# Designing a nanobody against a phage minor tail protein

The target is the minor tail protein from unclassified Caudoviricetes, possibly a single domain of it.

Target sequence: MTIAAQKATELLDALHLNHLLDTRAAVYASIEDLRDHARHEVEVMLPTLKAEIKRIGAALEDARSRGLNHGDVIYDELVRAIREVNHARAHNRQRIKELAEDQAINKAALAELNREISYFEAESLLDEVEKIITYH

Starting nanobody, numbered sequentially along the chain: QVQLVESGGGLVRPGGSLRLSCAASGSIFRYLPMGWYRQAPGKQRELVARIYNGGSTRYADSVKGRFTISRDNAKNAVYLQMNSLKPEDTAVYYCNASGSQRGGYEYWGQGTQVTVSS

Modelled complex:
């Protein structure tokens, strides 16, 4: 009974530690994945959208200089296009904010997991020392 | 022990809606990114939607604007609202929990069938 109960406890402790280590690895991977997404939004999407607004804005100014206005197909298409790009800019800004907030949540989770793993490892070490002292 | 259980699949007409649910056992899943993948007959399994611990989402281009992923960390659950369904959406849908889309450390459900046909 006592030996069997002790072995069952050791197996449960090992499974628990494995779960904590697996979770930490997944949170590390999530932090990297979120960083890559944020880098894409900042380094690729943001400059692309800025360039598109400049291009469409110049095309609108050119259309106005040629006398085009609301009701002209080309002019109305440019107005729709810039509205779509402005919507994409707002979405890009919101995604950057959300990715940063999510990253902070994941870094906090990592810190908590590291504390739990350290506590579990310290408890296991103390249990091993107590066994040595008790038997020897 | 870690399990993911999907529900909400079924038969629906084109233009219809379904809501998939995935219940995760264990508290570990509140820390993991979760998502939905799908596999049609003869095709490779593909990402549909993914949601991170803090609520950030990703979608396949083919479902953007039609599908919405959400999660309830207190219930260890993730949901996929599927609107404007098309025959092309017919597949087995799998719930997934993993830290990386490239694999490594991941959990999968058994899948739920979604069929979109007249």
């Amino acid at each position: 009974m006592t030996i069997a109960a002790q072995k069952a406890t050791e197996l449960l402790d090992a499974l628990h530690l494995n779960h904590l280590l697996d979770t930490r690895a997944a949170v590390y991977a999530s932090i990297e994945d979120l960083r890559d997404h944020a880098r894409h939004e900042v380094e690729v999407m943001l400059p692309t959208l800025k360039a598109e607004i400049k291009r469409i804005g110049a095309a609108l100014e050119d259309a106005r200089s040629r006398g085009l206005n609301h009701g002209d197909v080309i002019y109305d298409e440019l107005v729709r296009a810039i509205r779509e790009v402005n919507h994409a800019r707002a979405h890009n800004r919101q995604r950057i904010k959300e990715l940063a907030e999510d990253q902070a949540i994941n870094k906090a989770a990592l810190a908590e997991l590291n504390r739990e793993i350290s506590y579990f490892e310290a408890e296991s070490l103390l249990d091993e020392v107590e066994k040595i002292i008790t038997y020897h | 022990q870690v399990q993911l259980v999907e529900s909400g699949g079924g038969l629906v007409r084109p233009g219809g809606s379904l809501r998939l649910s995935c219940a995760a056992s264990g508290s570990i899943f509140r820390y993991l990114p979760m998502g939905w993948y799908r596999q049609a007959p003869g095709k490779q399994r593909e990402l549909v939607a993914r949601i991170y611990n803090g609520g950030s989402t990703r979608y396949a281009d083919s479902v953007k604007g039609r599908f919405t992923i959400s999660r309830d960390n207190a219930k260890n659950a993730v949901y996929l609202q599927m609107n404007s369904l098309k025959p092309e959406d017919t597949a087995v849908y799998y719930c997934n929990a993993s830290g990386s889309q490239r694999g490594g450390y991941e959990y999968w459900g058994q899948g739920t069938q979604v069929t979109v046909s007249s």

Every structure and outcome here is a computed prediction, and none is a laboratory measurement.

## CDR2 and CDR3 along the target's helices

With the starting nanobody as the working design, what does Tyr52Leu + Arg58Leu + Tyr107Arg do? It is predicted to impair binding severely. The binder's Tyr52 hydrogen-bonds to target Asp33 and lies against Leu34, its Arg58 rests on target His37, and its Tyr107 has no steady partner. The variant cannot be placed reliably. Leucine cannot supply tyrosine's hydrogen bond, which may matter, but no edit is tested alone.

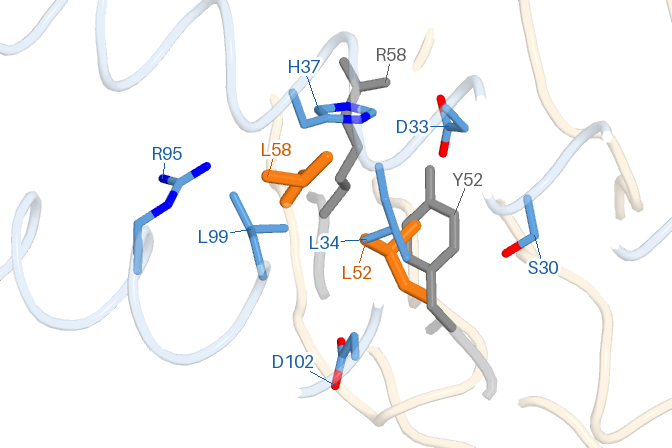
Tyr52Leu and Arg58Leu near target Asp33, Leu34 and His37, with old side chains gray, new ones orange and target residues blue. Dashes in these pictures mark polar contacts in a single prediction; the text follows the consensus of the predictions, so the two can differ.

How does Gly99Glu fare in CDR3? The variant is expected to be a much weaker binder. Gly99 makes a backbone-to-backbone hydrogen bond with target Ser30, whereas the glutamate version has no dependable binding position. A long, acidic side chain probably fits poorly where the two backbones come so close.

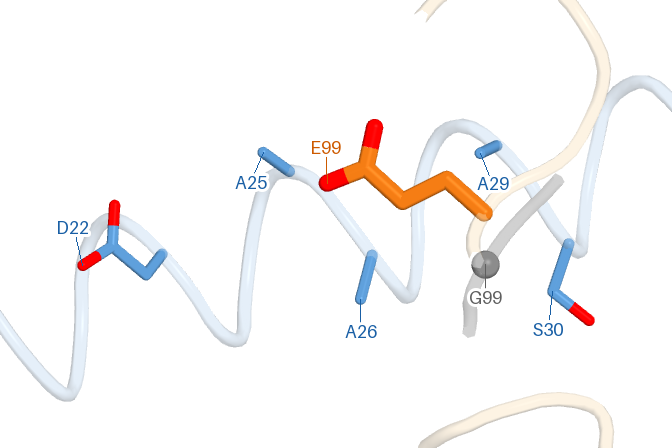
Gly99Glu beside target Ala26, Ala29 and Ser30.

What follows from Arg50Phe + Gly54Asn + Arg58Asn? Binding is predicted to be greatly impaired. In the working design, Arg50 grazes target Asp33, the Gly54 backbone hydrogen-bonds to target Asp102, and Arg58 meets target His37. No clear complex emerges after the edits. Losing positive charge near an acidic surface could contribute, as could giving the glycine a side chain.

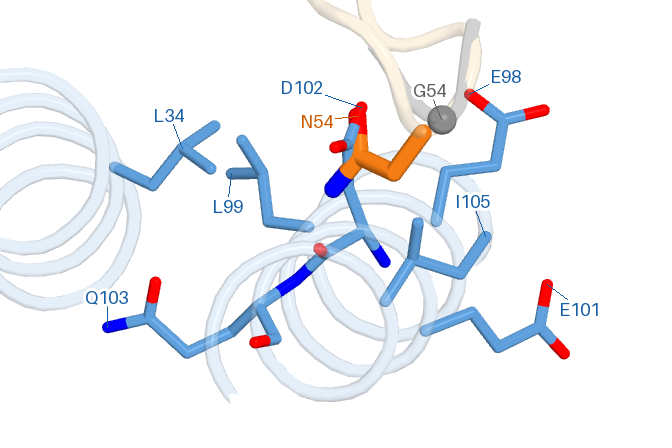
Gly54Asn overlaid on the earlier pose, near target Glu98, Asp102 and Ile105.

## The loops facing target residues 19 to 30

What is the effect of Ile28Phe + Asn53Pro + Tyr105Phe? The set is predicted to be harmful. Binder position 28 trades target Thr23 for Leu20, position 105 draws back from target Asp22, and Pro53 brushes the target as lightly as Asn53 did. The binder's Tyr31 gains contact with target Leu113, but its Thr57 loses a backbone hydrogen bond to target Arg95. The interface seems to shift, though which edit moves it is unclear.

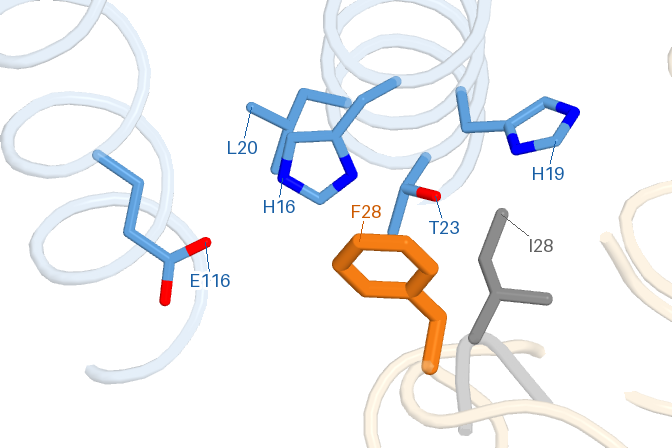
Ile28Phe among target His19, Leu20 and Thr23.

What happens with Ser100Val? A large loss of binding is predicted. Ser100 only skims target Ala29, yet the valine variant has no trustworthy placement. That faint contact does not explain the result. Perhaps a hydrophobic side chain suits this part of the loop poorly.

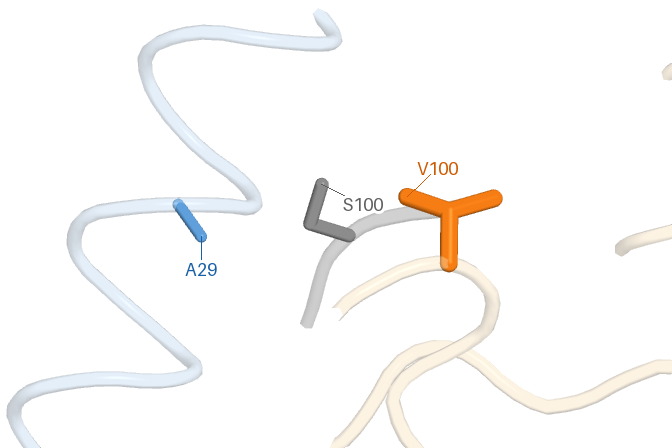
Ser100Val overlaid on the earlier pose, beside target Ala29.

Does Tyr105His make a difference? It is predicted to be harmless, with no clear gain, so the working design keeps tyrosine. Histidine preserves the contact with target Asp22 and also reaches Ala25. Either ring apparently serves here.

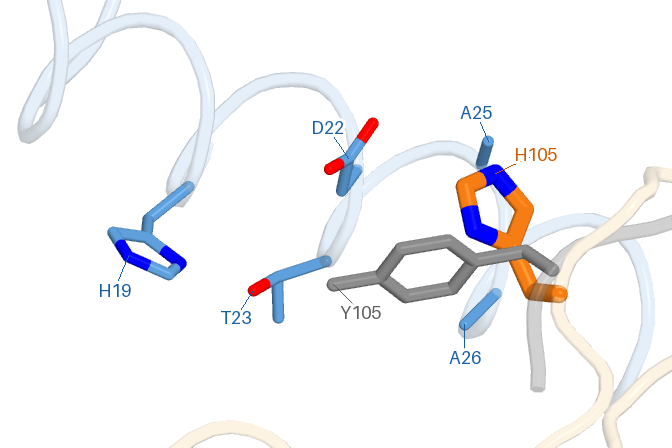
Tyr105His next to target Asp22 and Ala25.

## Glycines and serines in CDR2 and CDR3

How does the design respond to Gly54Ala? It is expected to become a far weaker binder. The Gly54 backbone hydrogen-bonds to target Asp102, and adding just a methyl group leaves the complex uncertain. The turn probably needs either the close approach or the unusual backbone angles that glycine allows.

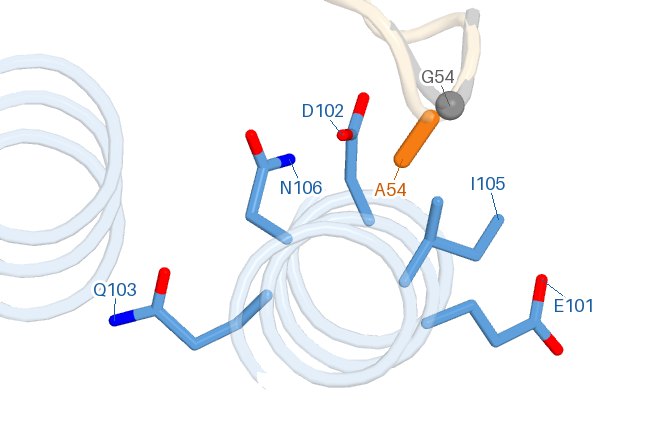
Gly54Ala overlaid on the earlier pose, near target Asp102, Ile105 and Asn106.

What about Ser100Phe? This is predicted to be very harmful. Serine's light touch on target Ala29 again gives way to an unresolved binding position. Valine and phenylalanine differ greatly in shape, so their shared hydrophobicity is a possible cause, though the contacts cannot confirm it.

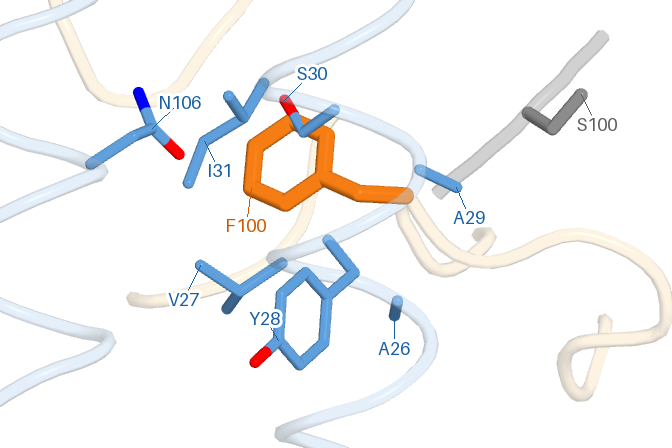
Ser100Phe overlaid on the earlier pose, near target Ala26, Ala29 and Ser30.

Where does Ser56Tyr + Gly99Ile lead? The pair is predicted to impair binding sharply. The binder's Ser56 hydrogen-bonds to target Asp102 and the backbone of Glu98, while its Gly99 bonds to target Ser30. The variant settles into no reliable arrangement. Crowding at position 99 would fit the glutamate result, but the tyrosine's share is unknown.

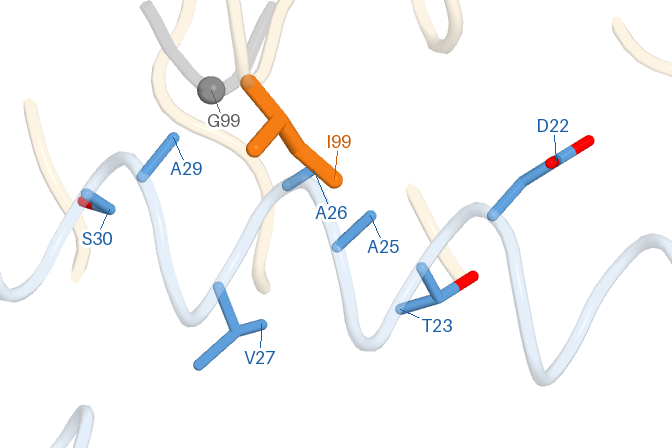
Gly99Ile overlaid on the earlier pose, near target Ala26, Ala29 and Ser30.

## The flanks of the interface

What does Arg58Phe + Tyr105Phe bring? The variant is expected to be a stronger binder and becomes the working design. Phe58 keeps the contact with target His37 and extends to Arg95 and Leu99, while Phe105 stays against target Asp22. The binder's Tyr52 also takes over from its Pro33 in touching target Ser30. A neutral ring plausibly suits the patch around Arg95 and Leu99 better than another positive charge, although this trial does not separate the edits.

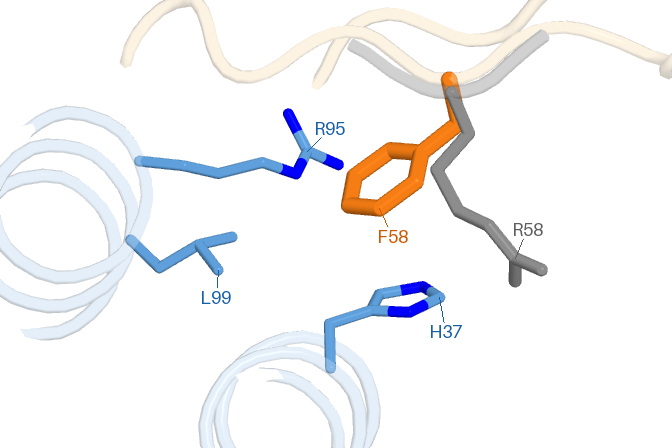
Arg58Phe among target His37, Arg95 and Leu99.

How does Arg30Gln + Tyr31Phe play out in CDR1? It is predicted to impair binding. In the working design, Arg30 forms a salt bridge with target Glu112, and Tyr31 hydrogen-bonds to that same residue. Gln30 finds no steady partner. Phe31 keeps target Thr23 and Val27 but loses Ala109, Glu112 and Leu113. It gains a backbone hydrogen bond to target Ser30, and the binder's Leu32 reaches target Ala26, but these apparently cannot make up for letting go of the Glu112 helix.

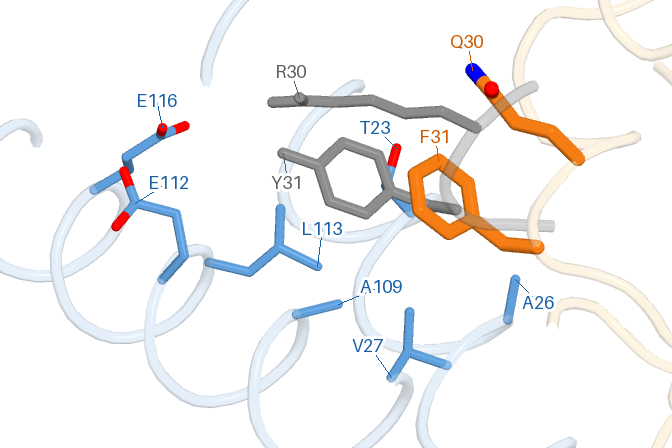
Arg30Gln and Tyr31Phe near target Thr23, Val27, Glu112 and Leu113.

What comes of Gly54Asp + Tyr107Asn? A much weaker binder is expected, with no well-defined complex. Tyr107 has no lasting target contact, whereas Gly54 bonds to target Asp102 through its backbone. Since alanine alone is so damaging at position 54, aspartate is the likelier cause, and it also brings a negative charge toward Asp102.

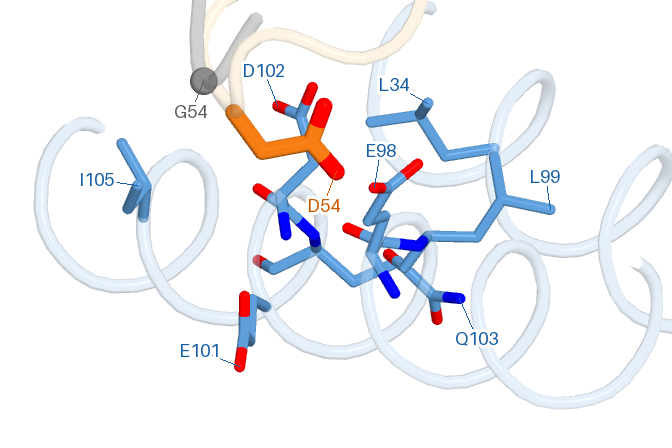
Gly54Asp overlaid on the earlier pose, near target Glu98, Glu101 and Asp102.

What changes with Ile28Leu? The edit is predicted to improve binding and joins the working design. Ile28 by now only grazes target Thr23, while Leu28 nestles against His19, Leu20 and Thr23. The binder's Leu32 also gains target Thr23, and its Phe105 gains target Ala26. The two side chains are the same size, so shape is the likely reason: leucine branches farther from the backbone and seems to fill this patch better.

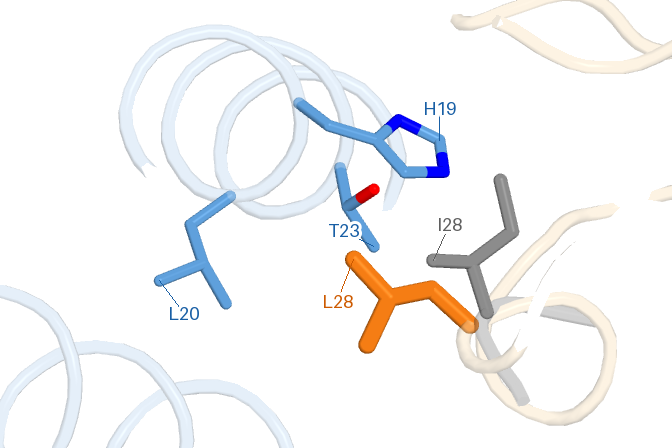
Ile28Leu against target His19, Leu20 and Thr23.

## Around target Ala26 and Asp33

What is the result of Tyr52Glu + Arg102Tyr? Together they are predicted to be harmful. Glu52 still touches target Leu34 and hydrogen-bonds to Ser30, but it replaces tyrosine's bond to Asp33 with a nearby like charge. The binder's Arg102 forms salt bridges with target Glu32 and Asp36, while Tyr102 makes no steady contact. Its Asn53 also loses a hydrogen bond to target Asn106. Both edits plausibly worsen the charge match with this acidic stretch.

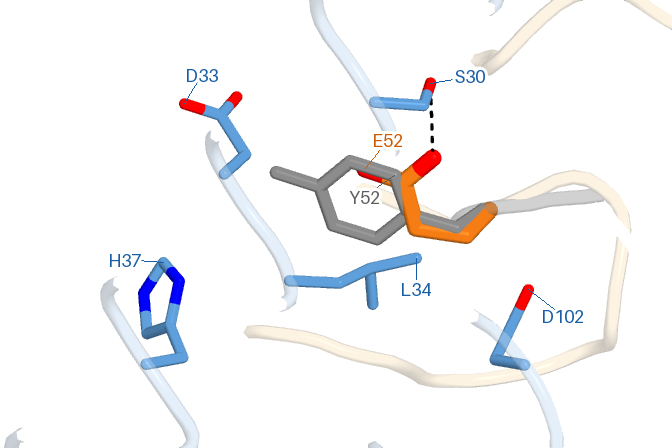
Tyr52Glu near target Ser30, Asp33 and Leu34.

How does Gly99Ala + Ser100Arg compare? The pair is predicted to be harmless but no better, and it is not kept. Ala99 touches the helix around target Ala26 only lightly, as Gly99 does by this stage. Arg100 turns a faint contact with target Asp33 into a salt bridge, and the binder's Pro33 reaches target Ala26. In this combination, position 99 accepts a small side chain and position 100 a large, charged one, so size alone is unlikely to explain the valine and phenylalanine results.

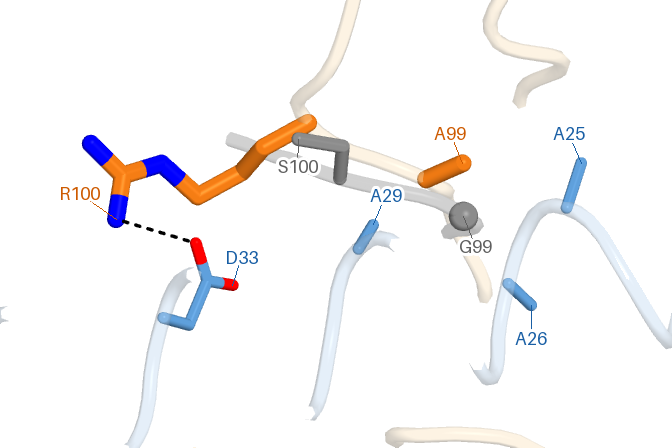
Gly99Ala and Ser100Arg near target Ala26, Ala29 and Asp33.

What does Phe105Tyr do? Binding is expected to stay about the same, and phenylalanine remains. Tyrosine keeps the contact with target Asp22 and gives up Ala26. Because undoing this edit matters so little, the earlier gain from Arg58Phe + Tyr105Phe probably owes more to Phe58.

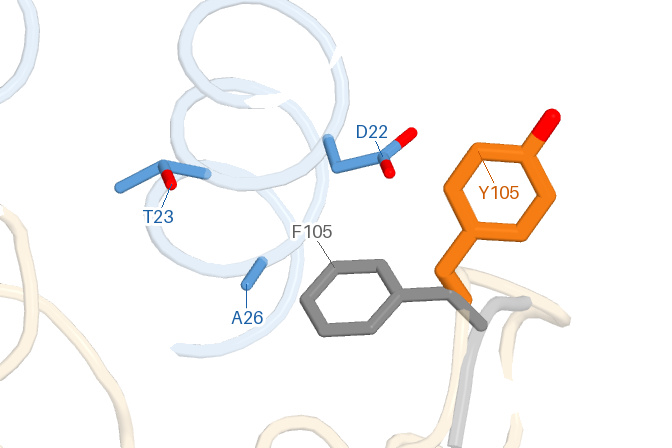
Phe105Tyr beside target Asp22, Thr23 and Ala26.

## CDR2 along target residues 95 to 106

What is the outcome of Asn53Ala + Ser56Ile + Gln101Gly? The set is predicted to be helpful and is carried forward. Ile56 gives up serine's side-chain hydrogen bond to target Asp102, keeps the backbone one, and lies across Arg95, Glu98, Leu99 and Asp102. Ala53 loses the hydrogen bond to target Asn106, and Gly101 drops a faint contact with target Asp33. The binder's Arg102 gains a hydrogen bond to the backbone of target Glu32, while its Phe105 leaves target Ala26. Burying isoleucine against leucine and the carbon stems of charged residues is a plausible benefit, but no edit is isolated.

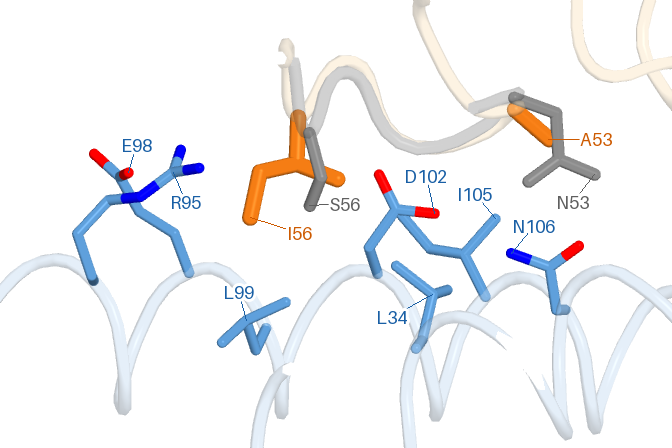
Ser56Ile and Asn53Ala along target Arg95, Glu98, Leu99, Asp102 and Asn106.

## What this target wants from a binder

The best design carries Ile28Leu + Asn53Ala + Ser56Ile + Arg58Phe + Gln101Gly + Tyr105Phe. It is expected to be a much stronger binder than the start, and its interface is predicted with confidence.

Final sequence: QVQLVESGGGLVRPGGSLRLSCAASGSLFRYLPMGWYRQAPGKQRELVARIYAGGITFYADSVKGRFTISRDNAKNAVYLQMNSLKPEDTAVYYCNASGSGRGGFEYWGQGTQVTVSS

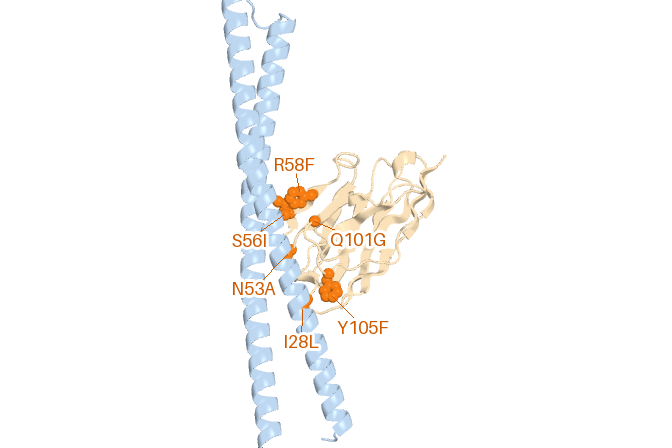
The whole final complex, with the target pale blue, the binder pale orange and side chains that differ from the start as orange spheres.

In CDR1, the predictions favor leucine at position 28 against target His19, Leu20 and Thr23. They also favor keeping the binder's Arg30 and Tyr31, whose charge and hydroxyl engage target Glu112.

In CDR2, they favor Tyr52 against target Asp33 and Leu34, and glycine at position 54. The backbone from 54 to 57 hydrogen-bonds to target Asp102 and Arg95. Hydrophobic side chains appear to suit the adjoining surface, with Ile56 by target Leu99 and Phe58 on target His37, though each arrives with other edits.

In CDR3, they favor a small residue at 99, serine or possibly arginine at 100, and Arg102 facing target Glu32, Asp33 and Asp36. Position 105 accepts tyrosine, phenylalanine or histidine.

The predictions argue against any side chain at binder position 54, a bulky one at 99, and valine or phenylalanine at 100. They also discourage removing the polar contacts to the target's acidic residues at binder positions 30, 31, 52 and 102, or placing an acid beside those residues.